# An antibody Fv against a helical surface of a DUF721 protein

The binder covers a mostly helical surface of a DUF721 domain-containing protein from the unclassified Parcubacteria group. Aromatic and leucine side chains lie there beside a polar stretch rich in acidic residues.

Target sequence: MAWIDINKILKSVKSRPQIKDKLKEQIIKKYLQKKRGIRDIVFRKGTLKIKVESTGLFQELFLNKENFRKEINDYLKEDTVEEVVLKRG

Starting Fv: VH: QVQLVQSGGGVVQPRRSLRLSCAASGFSFSFFFMHWVRQAPGKGLEWVAVILGISGETYYADSVKGRFTVSRDNSKNTLYLQMNSLRAEDTSVYYCARLNYVRISRRRSSGMFDTWGQGTLVTVSS VL: QPVLTQPPSASGSPGQRVTISCSGSSSNIGSNDVNWYQQLPGTAPKLLIYSNNQRPSGVPDRFSGSKSGTSASLAISGLQSEDEAVYYCAAADSSRSGAWVFGGGTKLTVL

Folding the sequences together gives this model.
Amino acid sequence: MAWIDINKILKSVKSRPQIKDKLKEQIIKKYLQKKRGIRDIVFRKGTLKIKVESTGLFQELFLNKENFRKEINDYLKEDTVEEVVLKRG
Amino acid sequence: QVQLVQSGGGVVQPRRSLRLSCAASGFSFSFFFMHWVRQAPGKGLEWVAVILGISGETYYADSVKGRFTVSRDNSKNTLYLQMNSLRAEDTSVYYCARLNYVRISRRRSSGMFDTWGQGTLVTVSS
Amino acid sequence: QPVLTQPPSASGSPGQRVTISCSGSSSNIGSNDVNWYQQLPGTAPKLLIYSNNQRPSGVPDRFSGSKSGTSASLAISGLQSEDEAVYYCAAADSSRSGAWVFGGGTKLTVL
């Protein structure tokens, strides 16, 4: 199944940046739903914040943050995520 | 030390199958896009396929689509290329390569094949 | 046929400067950064230049790269005998998800 172009959907929801961020957040959550140990996913104004349940996974994501960001943006078919912030919790 | 070690090549007849392996070490394998790139004898490099890190999504060159399948086993840090319905024009040295990204600006990353396996020869011949 | 066009050969004497061109299109070099790879005889390719003009650690500063529009260039100054190799340009291809394209390679001979 081909992925829906998020840009086409977001253009139809003009003038409401918080709604656009919420839609992108939901898409990112669906993309990451199979990745164990990641939770509390929040996306706002180009920043993706996630909580990571273990020290080991935190360190792997921290060291590989750019590859992680790139894969998420490839899934979205645009350079939506500008920064990834990792929290332990 | 980042390393890719390949195995599984050989001589096969047309229409047969072969599976190549690429064992990774020294890095967090599951976070990297992994590619196959081939080189026919005396010829240049040709991109073949990629598998993404988190999603496991795969993409293929038109020349191999429908016949080749790339896969990965993250528990074994190993990348595979299953090659079915082999043709003479598939004769090549096959390389696995790690695609790495570095941040170059606020929104942009630049990709590079910073680590390559040693190559595995596949010869398809009657 | 390779998607990116390179001259099939180039040559120079030790100490000279050689340039290798690479021509592509809007979907590859025009939209994406260019890499250069060095392949010594009988070996796997090795990353030489990334992000158009950046050198990874261990690559001498006599190797340099540039990009303009849909074209790229690799320059090698102070040519040495160990530079004899095949050189490939490469870029991602925005028209196909996940795809990369390579030039046909330039065989550099050191005279």

All structures and outcomes here are computed, with effects on binding inferred from predicted complexes and not measured. Binder residues carry H: or L: for the heavy or light chain and are numbered sequentially along each chain, without an antibody scheme; target residues have no prefix. Each mutant is compared with its parent, the best design up to that point.

## The heavy-chain loops around Glu71, Lys70 and Glu82

Aspartate in place of H:Phe33, with phenylalanine in place of H:Ile54, gives a poorer predicted binder. In the parent both residues rest against Glu71, and H:Ile54 also touches Phe68. The mutant has no reliable pose, so its contacts are unknown. A carboxylate near Glu71 may be repelled, but the two mutations cannot be separated.

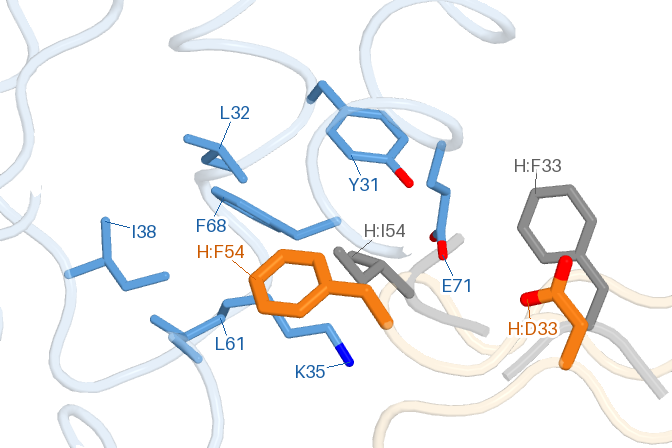
Aspartate in place of H:Phe33 and phenylalanine in place of H:Ile54 near Tyr31, Phe68 and Glu71, with old side chains gray, new ones orange and target residues blue. Only one of the repeated predictions is pictured each time, with dashes for its possible hydrogen bonds; a bond that most other predictions lack is treated as absent in the text.

With aspartate in place of H:Tyr101 alone, the modelled interaction gets weaker. This CDR-H3 tyrosine lies against Lys70 and hydrogen-bonds to Asn67 through its backbone. Aspartate could in principle pair with the lysine, but no dependable complex emerges, suggesting that the ring's packing matters more than an opposite charge.

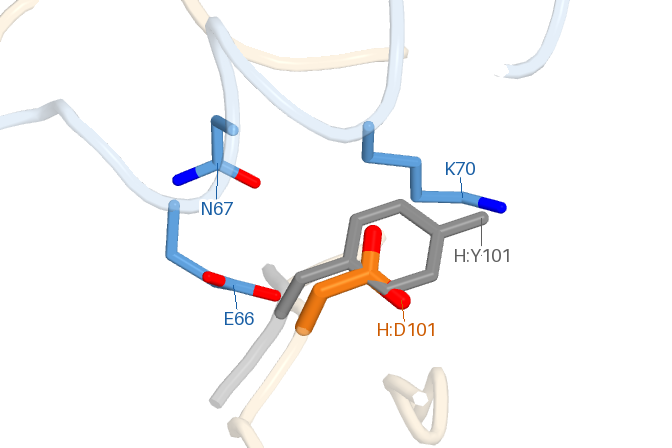
Aspartate in place of H:Tyr101, beside Glu66, Asn67 and Lys70.

Lysine in place of H:Tyr101 and tyrosine in place of H:Arg107 make a far poorer predicted binder. The pair removes the ring on Lys70 and an arginine that forms a salt bridge with Glu82. The new placement is uncertain, although repulsion between the lysines could add to those losses.

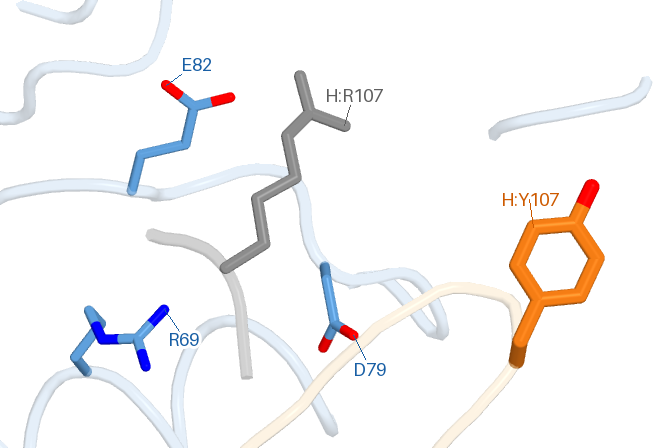
Tyrosine in place of H:Arg107, overlaid on the parent's pose near Arg69, Asp79 and Glu82.

Histidine in place of H:Phe31, together with arginine in place of H:Ile54, weakens the modelled interaction. The parent's H:Phe31 covers Glu60, Leu61 and Asn64, while H:Ile54 meets Phe68. More polar side chains may suit these partly hydrophobic surfaces less well, but the mutant's pose is too doubtful to show it.

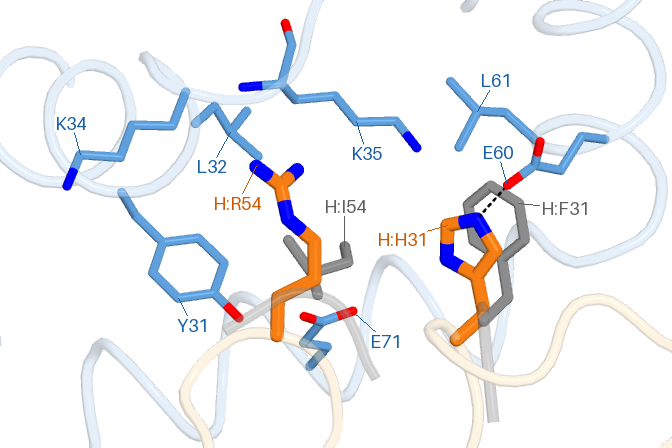
Histidine in place of H:Phe31 and arginine in place of H:Ile54, with Tyr31, Lys35, Glu60, Leu61 and Glu71.

A mutant with aspartate in place of H:Phe33 and serine in place of H:Arg106 is a poorer predicted binder. It again puts an acid at a position facing Glu71, and serine cannot keep the arginine's salt bridge to Glu82. Either could contribute; no trustworthy structure is available to judge from.

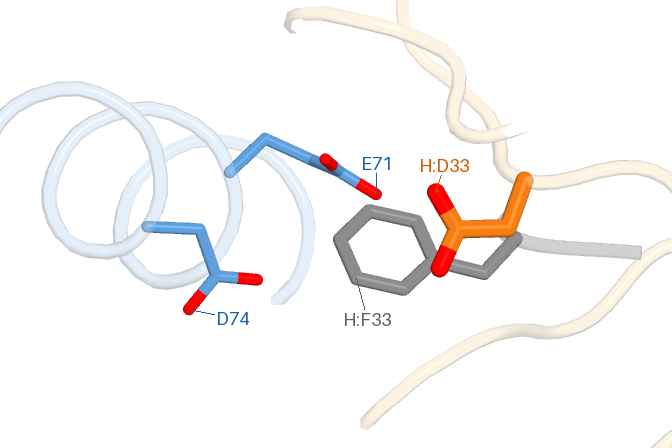
Aspartate in place of H:Phe33, near Glu71 and Asp74.

With valine in place of H:Ser55 and glutamate in place of H:Tyr101, the modelled interaction weakens. Valine lacks the hydroxyl that bonds to Glu71, and glutamate lacks the ring that lies on Lys70. The new contacts are unresolved, and the change at H:101 might suffice to explain the result.

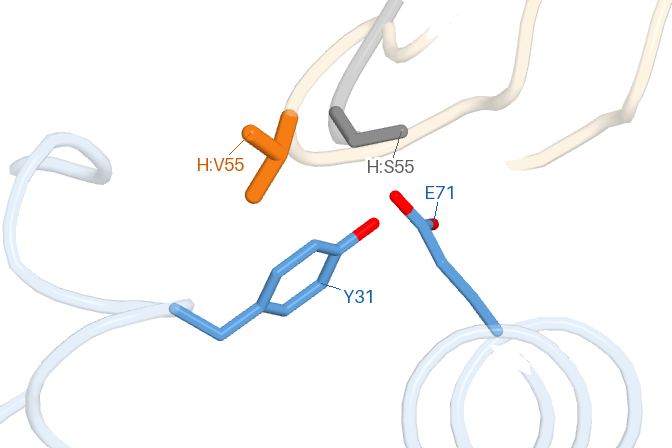
Valine in place of H:Ser55, beside Tyr31 and Glu71.

## CDR-H3 along Glu66 to Lys70

Lysine in place of H:Gly56 and alanine in place of H:Ser109 leave the modelled interaction much weaker. The serine hydrogen-bonds to Glu66 and Arg69, which an alanine side chain cannot do. The CDR-H2 glycine has no consistent target contact but may help its loop turn. Without a settled pose, both explanations remain tentative.

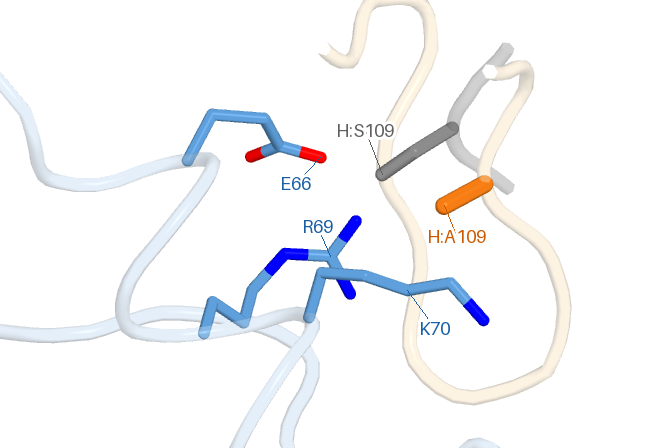
Alanine in place of H:Ser109, overlaid on the parent's pose beside Glu66, Arg69 and Lys70.

Serine in place of H:Tyr101, combined with arginine in place of H:Ser109, yields a far poorer predicted binder. The ring on Lys70 is removed, and a long cation replaces a small hydrogen-bonding partner of Arg69. Lost packing and charge repulsion are plausible causes, though the complex cannot be placed reliably.

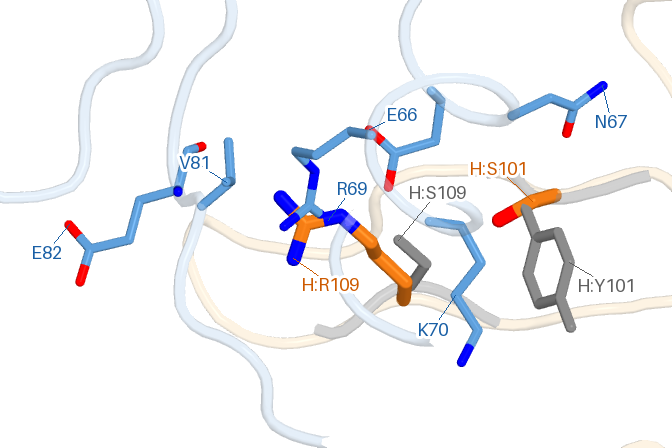
Serine in place of H:Tyr101 and arginine in place of H:Ser109, superimposed on the parent's pose near Glu66, Arg69, Lys70 and Glu82.

Threonine in place of H:Tyr101, on its own, gives a poorer predicted binder. Its pose is uncertain too. Because threonine is neutral, loss of the tyrosine's contact with Lys70 is a likelier common cause at this position than added charge. The starting design remains the parent.

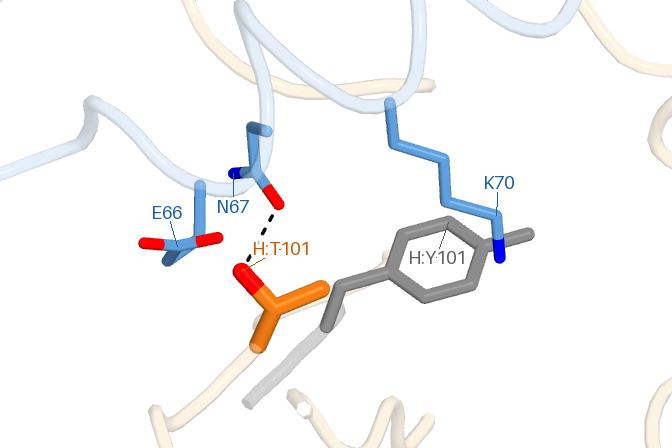
Threonine in place of H:Tyr101, with Glu66, Asn67 and Lys70.

## The acidic sites at Glu71, Asp74 and Glu82

With arginine in place of H:Leu52 and methionine in place of H:Gly53, the modelled interaction gets much stronger. Leucine only rests against Glu71, whereas arginine forms salt bridges with Glu71 and Asp74. Methionine trades the glycine's backbone hydrogen bond to Glu71 for packing across Asn67, Phe68 and Glu71. Nearby, H:Phe31 reaches Leu57 and H:Ser55 loses its side-chain bond to Glu71. Charge pairing and added packing may both help, but neither is tested alone. Both mutations are carried forward.

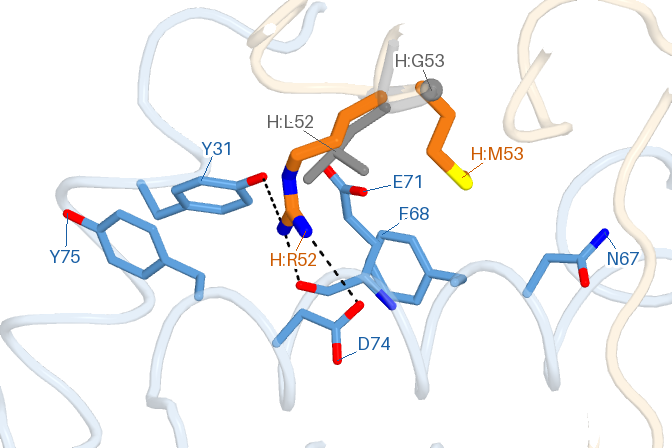
Arginine in place of H:Leu52 and methionine in place of H:Gly53, near Asn67, Phe68, Glu71 and Asp74.

Arginine in place of H:Ser109 makes a poorer predicted binder than this new parent. It gains salt bridges to Glu66 and Glu83, but gives up the serine's hydrogen bonds and brings positive charge close to Arg69. It also bonds to the backbone of Glu82, while H:Arg103 loses that bond and H:Arg106 loses its packing there. The added salt bridges apparently do not repay the disturbance, and serine stays.

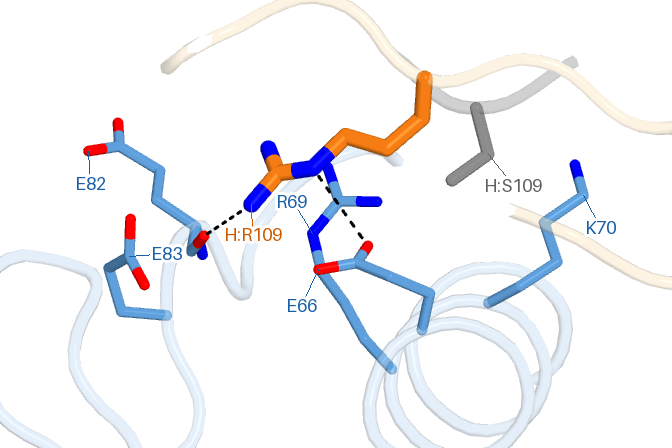
Arginine in place of H:Ser109, among Glu66, Arg69, Glu82 and Glu83.

Aspartate in place of H:Ser28, with serine in place of H:Arg107, weakens the modelled interaction. Position H:28 still touches Glu60 but now sets like charges together. Serine at H:107 makes no lasting contact, so the arginine's salt bridge to Glu82 disappears. Both changes plausibly worsen the charge match, and neither is kept.

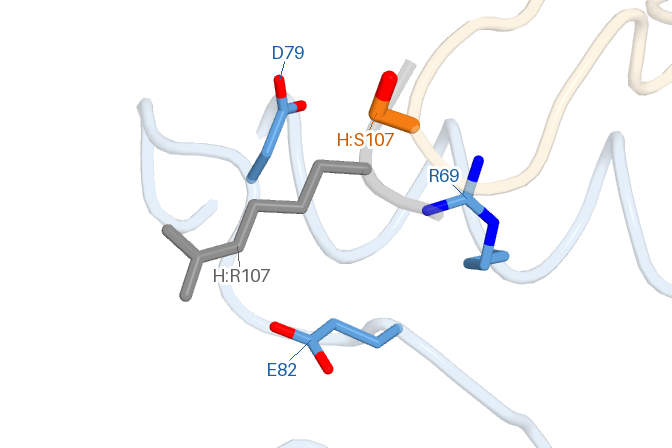
Serine in place of H:Arg107, near Arg69, Asp79 and Glu82.

## CDR-H2 and the surface around Tyr31

The mutant with leucine in place of H:Ser55 is a better predicted binder. Leucine keeps the contact with Tyr31, although the backbone hydrogen bond to Glu71 is lost. Elsewhere H:Phe33 meets Asn67 and H:Arg103 gains a salt bridge to Glu66. A larger nonpolar side chain probably suits the tyrosine ring better, and this mutant becomes the parent.

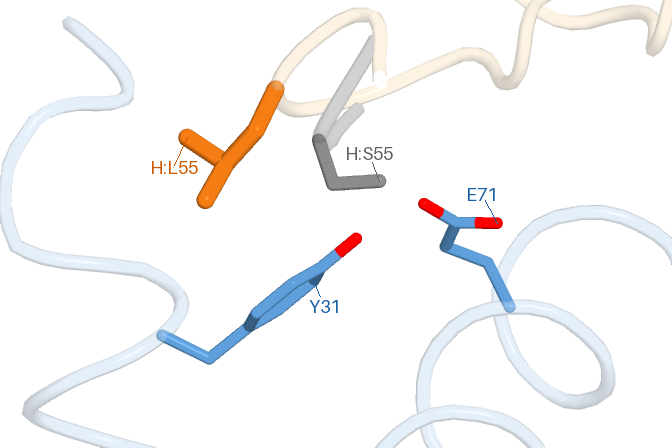
Leucine in place of H:Ser55, beside Tyr31 and Glu71.

With alanine in place of H:Leu55 and tryptophan in place of H:Tyr101, the modelled interaction gets weaker. Alanine still touches Tyr31, and tryptophan preserves the contacts with Asn67 and Lys70. H:Phe33 leaves Asn67 while H:Phe31 reaches Lys35, so the contacts offer no clear explanation. Alanine may bury less surface, or tryptophan may fit less well. The parent is retained.

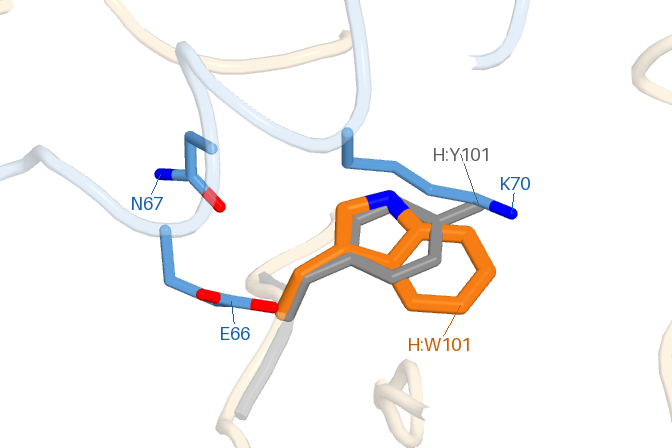
Tryptophan in place of H:Tyr101, with Glu66, Asn67 and Lys70.

Asparagine in place of H:Phe33 and phenylalanine in place of H:Ile54 strengthen the modelled interaction. Asparagine exchanges packing against Asn67, Lys70 and Glu71 for a hydrogen bond to Glu71. The new phenylalanine keeps the isoleucine's contacts with Tyr31, Leu32 and Phe68 and meets Lys35 instead of Glu71, while H:Leu55 gains Tyr75. The same phenylalanine fares worse alongside aspartate at H:33, which suggests that Glu71 prefers a neutral amide to an acid, though the parents also differ. Both mutations are kept.

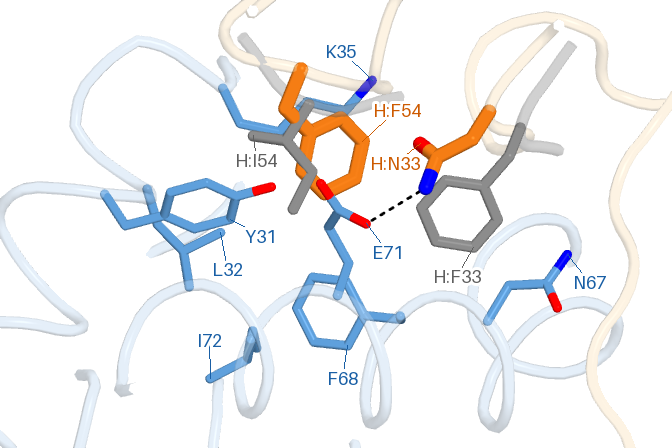
Asparagine in place of H:Phe33 and phenylalanine in place of H:Ile54, near Tyr31, Leu32, Lys35, Phe68 and Glu71.

## The whole interface

This last mutant is the best design overall, a far better predicted binder than the start, with a confidently modelled interface. It differs from the start at H:Asn33, H:Arg52, H:Met53, H:Phe54 and H:Leu55.

Final Fv: VH: QVQLVQSGGGVVQPRRSLRLSCAASGFSFSFFNMHWVRQAPGKGLEWVAVIRMFLGETYYADSVKGRFTVSRDNSKNTLYLQMNSLRAEDTSVYYCARLNYVRISRRRSSGMFDTWGQGTLVTVSS VL: QPVLTQPPSASGSPGQRVTISCSGSSSNIGSNDVNWYQQLPGTAPKLLIYSNNQRPSGVPDRFSGSKSGTSASLAISGLQSEDEAVYYCAAADSSRSGAWVFGGGTKLTVL

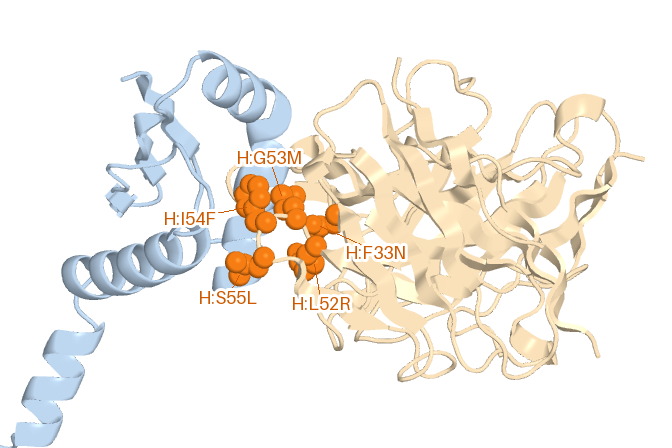
The final complex, with the target pale blue, the binder pale orange and the side chains that differ from the start as orange spheres.

The predictions favor an interface carried by the heavy chain, with CDR-H2 matching both kinds of target surface. Arginine at H:52 pairs with Glu71 and Asp74, beside a neutral hydrogen-bonding residue at H:33. Sizeable nonpolar side chains at H:53, H:54 and H:55 cover Tyr31, Leu32, Phe68 and Tyr75. Of these changes, only the leucine at H:55 is tested alone; the others are supported as pairs.

In CDR-H3, the predictions favor tyrosine at H:101 against Lys70 and a small, polar serine at H:109 beside Glu66 and Arg69. Paired mutations give less direct support for keeping the arginines at H:106 and H:107 on Glu82, and phenylalanine at H:31 over Leu61. The models disfavor acids facing Glu60 or Glu71, small or charged replacements for H:Tyr101, and arginine at H:109, even where it adds salt bridges.